Side-chain edits in a nanobody designed against a bacterial DUF4249 family protein

An exposed tyrosine, flanked by a phenylalanine and several isoleucines, marked the site on the target, a bacterial DUF4249 family protein. These residues formed a hydrophobic patch on its strands, bordered by charged side chains and a polar loop. All structures described here were predicted by computer, and all effects were calculated at the modelled interface rather than measured.

Target sequence: MKYLVQLSIVMMFLIHGCVKPPEYSDGLLENIPAVINESDYFSLSILGDNYTDNKEWGLLFSTNPANLLLTTVIVKDVNIAASDSNFLYLINDLGDTVFNAIILNDFIFTSLDSLNVIGNPKKVIFDGKKFTGRLEYQMIINN

Starting nanobody (VHH) sequence: EVQLVESGGGVVQPGGSLRLSCVASRIISDSNIIAWYRQTPGNQRDWLATIFPRGKTDYADSVKGRFTVSRDNAKNTVYLQMNSLRPEDTALYYCRDNGNNYWGQGTLVTVSS

Backbone model:
């Protein structure tokens, strides 16, 4: 009953292609990043179980220098060997790395940044090595 | 604190190759983010390539497929291999530690027939 209702709702929102029966945990597939990428909003959600991958996403923000960037990063349930570093980067349109994080333990990070200071966000990079945990990374363009 | 010295610039014909070196005065750890930029007179510096920890690389579209960045931690050196050079690649080339905003002094590359 719950599984069929949940599948129907997901199918209604995912009308663009083939729907494969997924393994779900809190609405996320293990080791398959879930991304929303819009003109004023970016969201990256990863449920990792020994996840090793190198992924990048070009941002689609519509920006001007007066805009503010609200960033939230939540990392939970981390179980990573001390030798296995995991990285998250934000790159601006000038090639600068304007945010970087080394994922070692659980943490929460928020910031509000002026685009005339940090430049225009262009790309997010996740460079993972045996990442086990939950990552939520969100950015909102705010006026 | 890291001091960076670029070398390997010179004069080369169109279609030629050069390898630039960026040597650090102290050990570059695997956590350092090193990038290459170039500048022509009267213009802002243009980003070319970045090498991240564990060897992830990123390139500007204008050089993708022609330039390759690499790192040799044993020599405290980052390289920029430049192939299929064009006259518009003529510039002063800089390396930068993006994490600490340190720049080298630059090495001149001239592509001319």

Residues were numbered sequentially along each chain, not by an antibody convention, and all edits were made in the binder. In the starting design, the target's tyrosine, Y89, lay against binder I33 in CDR1 and F52 in CDR2. Further along CDR2, P53 met target F87, while R54, K56 and D58 formed salt bridges with target D127, E56 and K123, respectively. At the target's polar loop, G95 lay against binder framework residue W47, and D96 was held by the binder's framework Y37 and CDR3 R96.

The first design carried D58G in CDR2 and was far less likely to bind, by the model. The aspartate had paired with target K123, although it also sat near the like charge of target E56. The glycine variant could not be placed reliably on the target. Removing the side chain probably gave up the salt bridge with nothing in return, and may also have loosened the backbone.

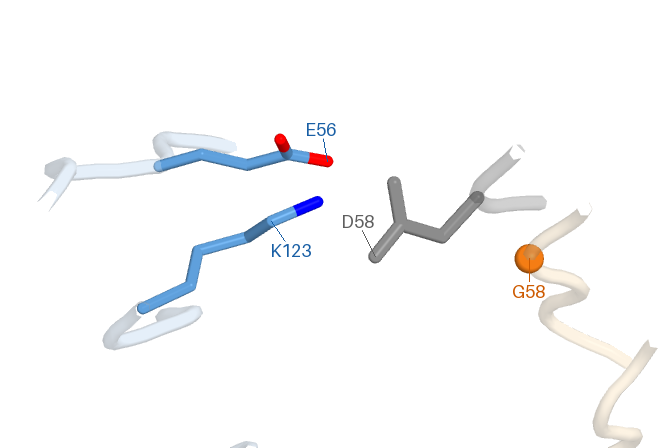
The D58G edit beside target E56 and K123, with the old side chain in gray, the new residue in orange and target residues in blue. The close-ups each come from a single predicted structure, whose polar contacts are dashed; the text follows the consensus of the predictions, so the two can differ.

D58I, at the same position, left the computed likelihood of binding about the same. Isoleucine exchanged the salt bridge and the nearby repulsion for a hydrophobic contact with target I91, while binder P53 lost its contact with target F87. Gains and losses appeared to balance, suggesting that the charge was dispensable if another contact replaced it. The starting design was retained.

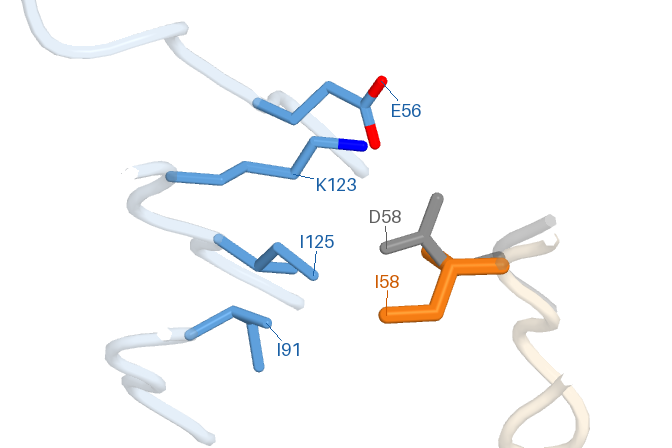
The D58I edit with target E56, I91, K123 and I125.

The CDR2 edit P53I was computed to be roughly neutral and was not kept. Isoleucine rested against target F87 as proline had, so one nonpolar side chain seemed to stand in for another. Binder R54 also came close to the like charge of target K129.

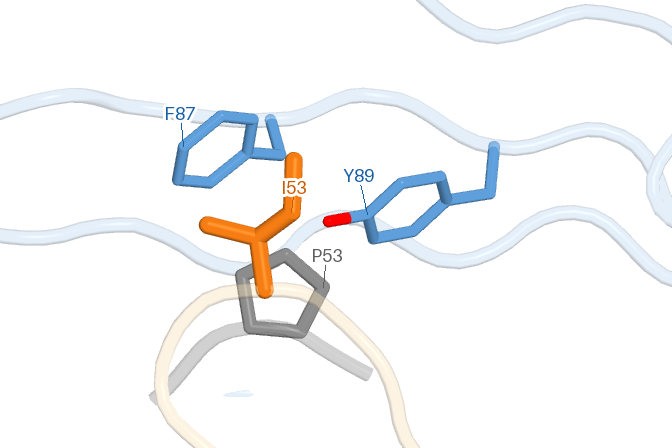
The P53I edit with target F87 and Y89.

With F52M in CDR2, the model made binding much less likely. The phenylalanine ring had spanned target Y89, I91 and I125, and no dependable arrangement of the complex emerged with methionine. Methionine is hydrophobic too, but narrow and flexible, so the position probably called for the shape of a flat ring as well.

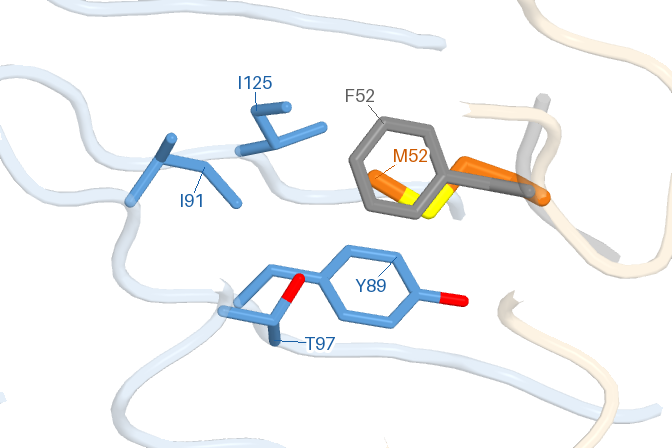
The F52M edit with target Y89, I91, T97 and I125.

The CDR3 edit N98Q was computed to be favorable. Asparagine had only grazed target G95, D96 and T97. Glutamine formed hydrogen bonds to the backbone of G95 and T97 and to the T97 side chain. Its extra methylene group apparently carried the same amide far enough to engage the target loop. This became the best design so far.

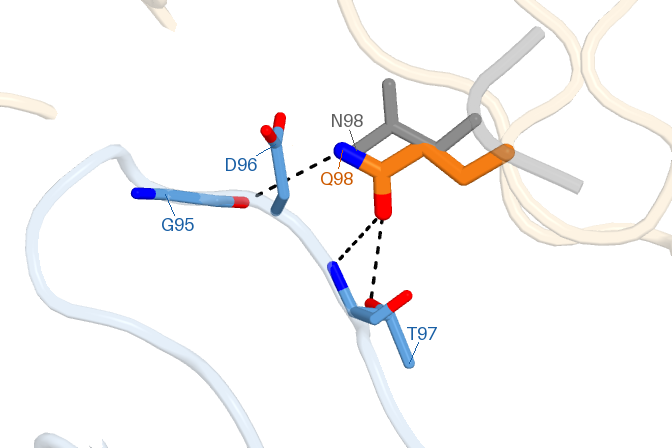
The N98Q edit with target G95, D96 and T97.

Adding S31E in CDR1 together with D58I gave a design more likely to bind, by the model. Neither serine nor glutamate at binder position 31 made a persistent target contact, while position 58 again traded its salt bridge with target K123 for contact with target I91. D58I had been neutral in the starting design, so the gain could not be assigned to either edit, and the contacts did not fully explain it. Both edits were carried forward.

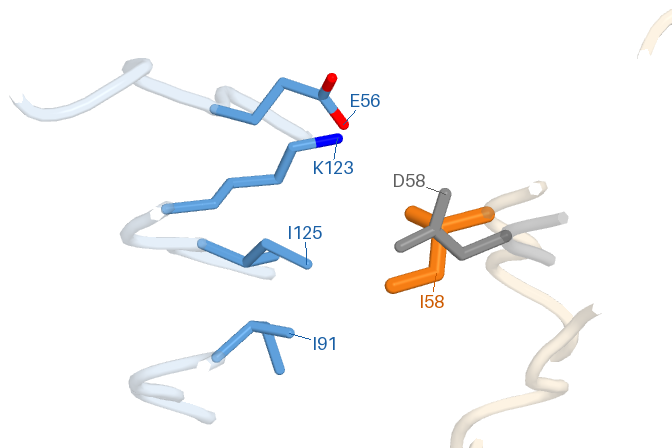
The D58I edit with target E56, I91, K123 and I125.

K56L in CDR2 raised the modelled likelihood of binding. Lysine had lain against target N54 and paired with target E56, whereas leucine settled against target I125. An exposed salt bridge competes with water and often contributes little, so covering more of the hydrophobic patch was plausibly the better exchange. The best design so far now contained S31E, K56L, D58I and N98Q.

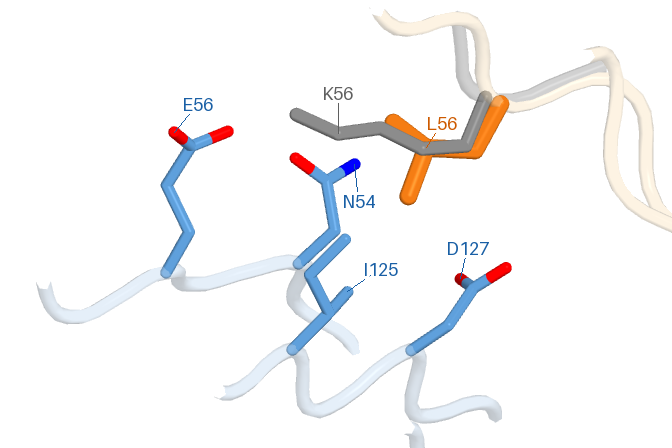
The K56L edit with target N54, E56, I125 and D127.

E31L in CDR1 and G55D in CDR2 together made little computed difference and were not kept. Leucine, like glutamate, only brushed target I102, and binder position 55 had no lasting target contact before or after. Binder R54 lost its close packing against target D127 but retained the salt bridge. Both edited positions seemed peripheral to the interface.

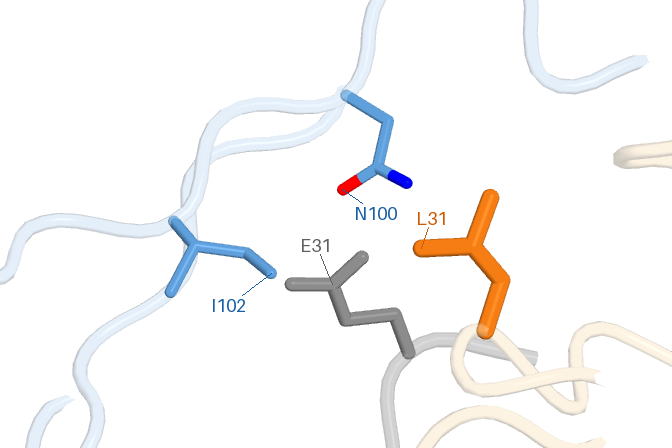
The E31L edit with target N100 and I102.

A design pairing G55D with G99N in CDR3 was about as likely to bind as the best design so far, by the model. Binder D55 again found no steady partner, and N99 made only glancing contact with target N100, where glycine had made none consistently. The packing of binder R54 against target D127 was again lost without evident cost. Neither edit was retained.

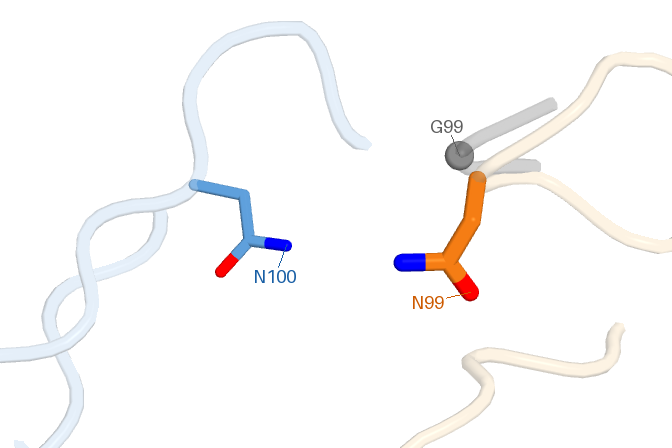
The G99N edit with target N100.

R54K in CDR2 was computed to be strongly unfavorable. Arginine had formed a salt bridge with target D127, hydrogen-bonded to the backbone of target S85 and D127, and lain against target F87, D127 and K129. Lysine kept the salt bridge and much of the rest, and added packing against S85, but lost the D127 backbone bond and the K129 contact. Positive charge alone thus seemed insufficient, probably because arginine's broad guanidinium group can bridge acceptors that lysine's compact amine cannot reach at once.

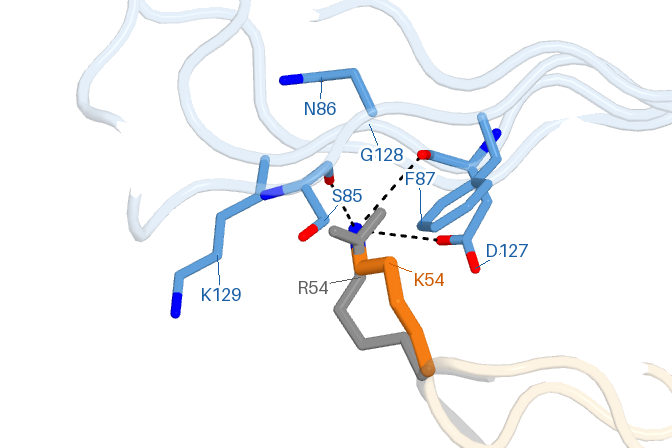
The R54K edit with target S85, N86, F87, D127, G128 and K129.

Combining I33V in CDR1 with F52Y made binding far less likely, by the model. Binder I33 had contacted target Y89, T97 and N100, and F52 had covered target Y89, I91 and I125. The variant had no trustworthy predicted placement. Valine may have been too short, or the tyrosine hydroxyl may have fitted poorly on the hydrophobic patch, but the effects could not be separated.

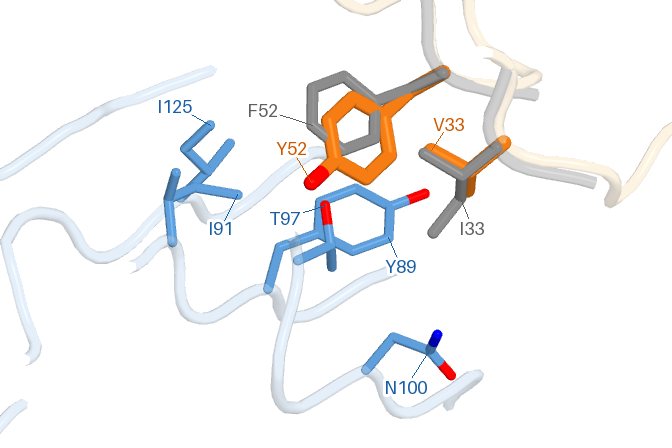
The F52Y and I33V edits laid onto the earlier design's pose, with target Y89, I91, T97, N100 and I125.

G99N alone was computed to be essentially neutral and was set aside. As before, the asparagine only skimmed target N100, apparently too lightly to offer an advantage over glycine.

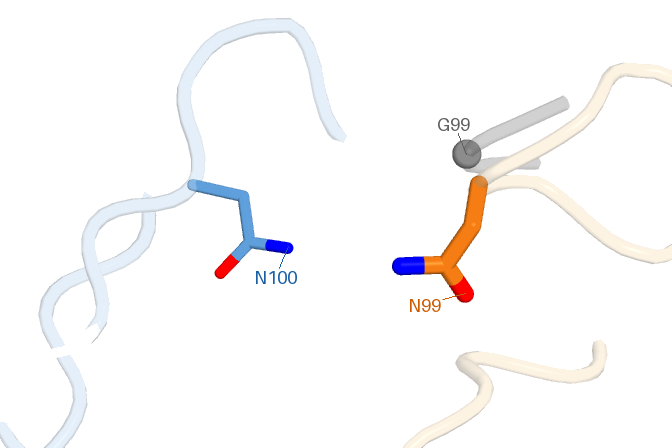
The G99N edit beside target N100.

The pair D30L in CDR1 and F52D was computed to be highly unfavorable. Binder D30 had made only marginal contact with target S85 and F87, while F52 had sat on the hydrophobic patch. The model did not settle on a bound arrangement. Replacing a buried ring with a short, charged side chain was a plausible cause, consistent with F52M, although a contribution from D30L could not be excluded.

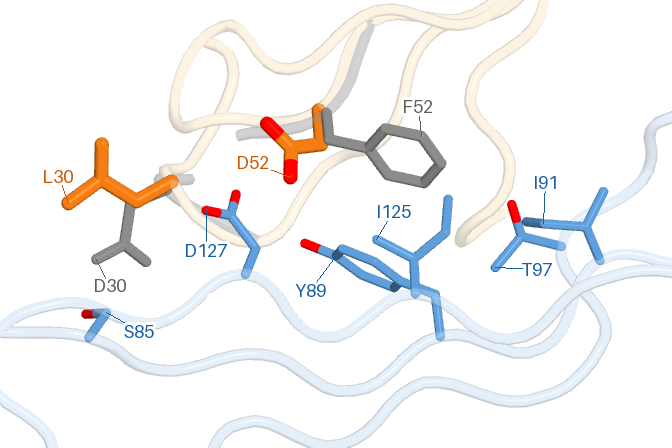
The F52D and D30L edits laid onto the earlier design's pose, with target S85, Y89, I91, T97, I125 and D127.

On its own, E31L left the predicted likelihood of binding nearly unchanged and was not adopted. Both side chains made only faint contact with target I102, suggesting that binder position 31 lay too far out to benefit from added hydrophobicity.

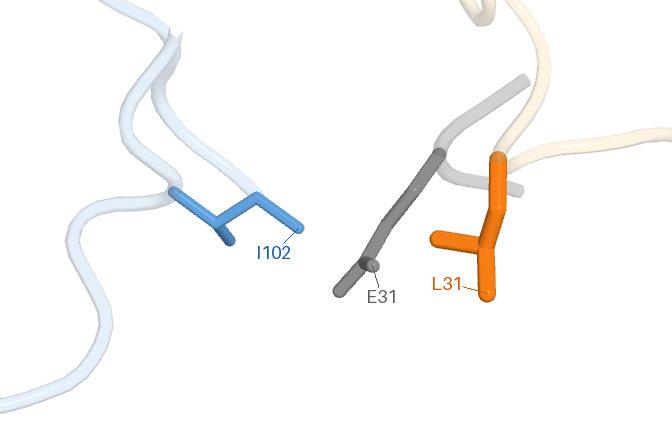
The E31L edit with target I102.

A design with P53K and L56T, both in CDR2, was much less likely to bind, by the model. Proline had rested on target F87 and leucine on target I125, and the variant yielded no reliable complex. Both edits put more polar groups opposite nonpolar target residues, and either could have accounted for the loss.

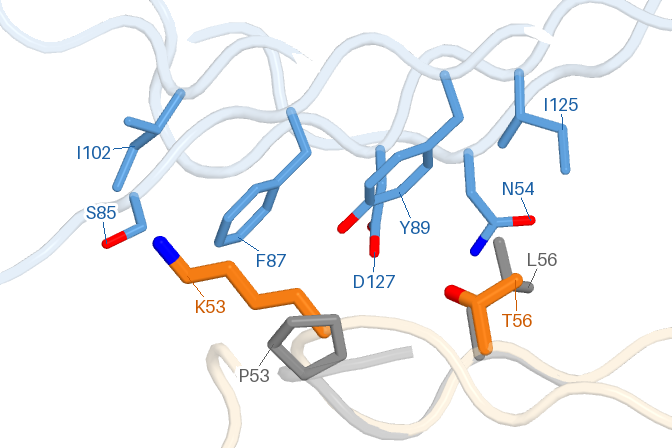
The L56T and P53K edits laid onto the earlier design's pose, with target residues including F87, Y89, I125 and D127.

I33T combined with the reversion I58D was computed to be very unfavorable. Where binder I33 had contacted target Y89, T97 and N100, the smaller, polar threonine scarcely reached T97. Binder D58 regained the salt bridge with target K123, but gave up target I91 and again sat near the negative charge of target E56. The restored ion pair apparently did not compensate for the lost hydrophobic contacts, though each edit's share was unresolved.

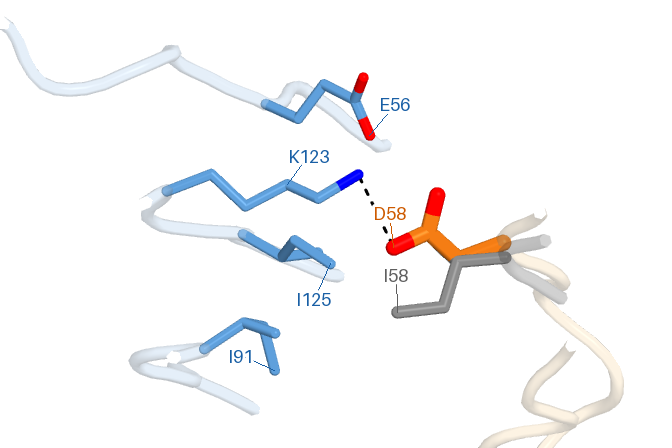
The I58D edit with target E56, I91, K123 and I125.

With F52I and I58P in CDR2, the modelled likelihood of binding fell sharply. Both original side chains had touched target I91, with F52 also reaching target Y89 and I125, and the variant could not be positioned with confidence. Branched isoleucine may have covered the patch less well than the ring, and proline may have distorted the binder's backbone. Neither effect was isolated.

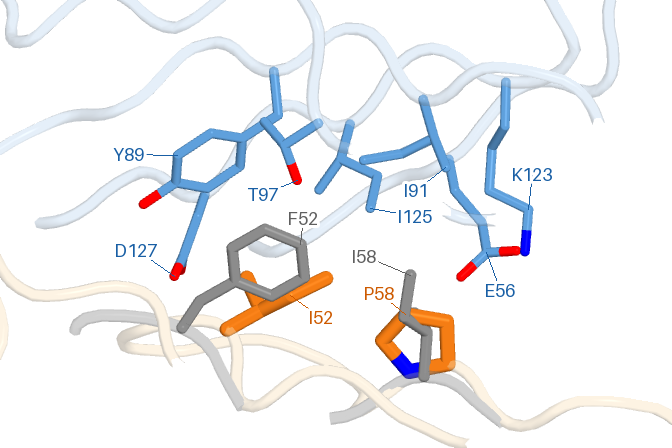
The F52I and I58P edits laid onto the earlier design's pose, with target residues including Y89, I91, K123 and I125.

P53F together with L56I was computed to be strongly unfavorable. Binder F53 kept proline's contact with target F87 and added target Y89, but I56 lay against target D127 instead of I125, and binder I33 lost target N100. The bulkier ring or the altered branching may have shifted the fit. Keeping both positions hydrophobic was not enough.

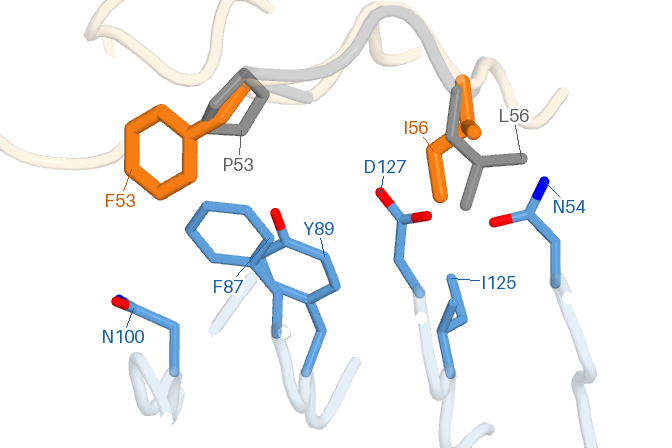
The L56I and P53F edits with target N54, F87, Y89, N100, I125 and D127.

The best design overall carried S31E, K56L, D58I and N98Q. By the model, it was far more likely to bind than the starting nanobody, and its interface was predicted with confidence.

Final sequence: EVQLVESGGGVVQPGGSLRLSCVASRIISDENIIAWYRQTPGNQRDWLATIFPRGLTIYADSVKGRFTVSRDNAKNTVYLQMNSLRPEDTALYYCRDQGNNYWGQGTLVTVSS

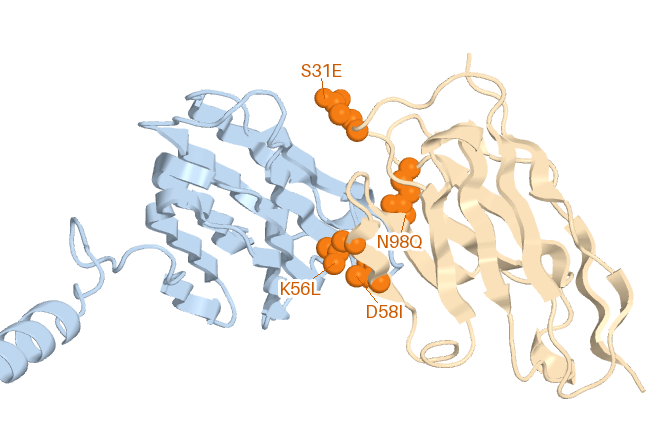
The whole final complex, with the target in pale blue, the binder in pale orange and the side chains that differ from the start as orange spheres.

Taken together, the predictions favored a binder that covered the target's hydrophobic patch with closely fitting nonpolar side chains: F52 across target Y89, I91 and I125, I33 against Y89, L56 on I125, I58 on I91, and proline or isoleucine at position 53 on F87. Around the patch they favored polar groups able to reach the target's backbone, namely arginine at binder position 54 for target S85 and D127, and glutamine at position 98 for target G95 and T97. Binder Y37, W47 and R96 also held the target's polar loop but were never varied, while positions 31, 55 and 99 tolerated the edits tried. The predictions argued against lysine at 54, glycine at 58 and every tested design that replaced F52. With less certainty, because the edits came in pairs, they also argued against shrinking I33, placing a charged or bulky residue at 53, or exchanging L56 for a beta-branched side chain.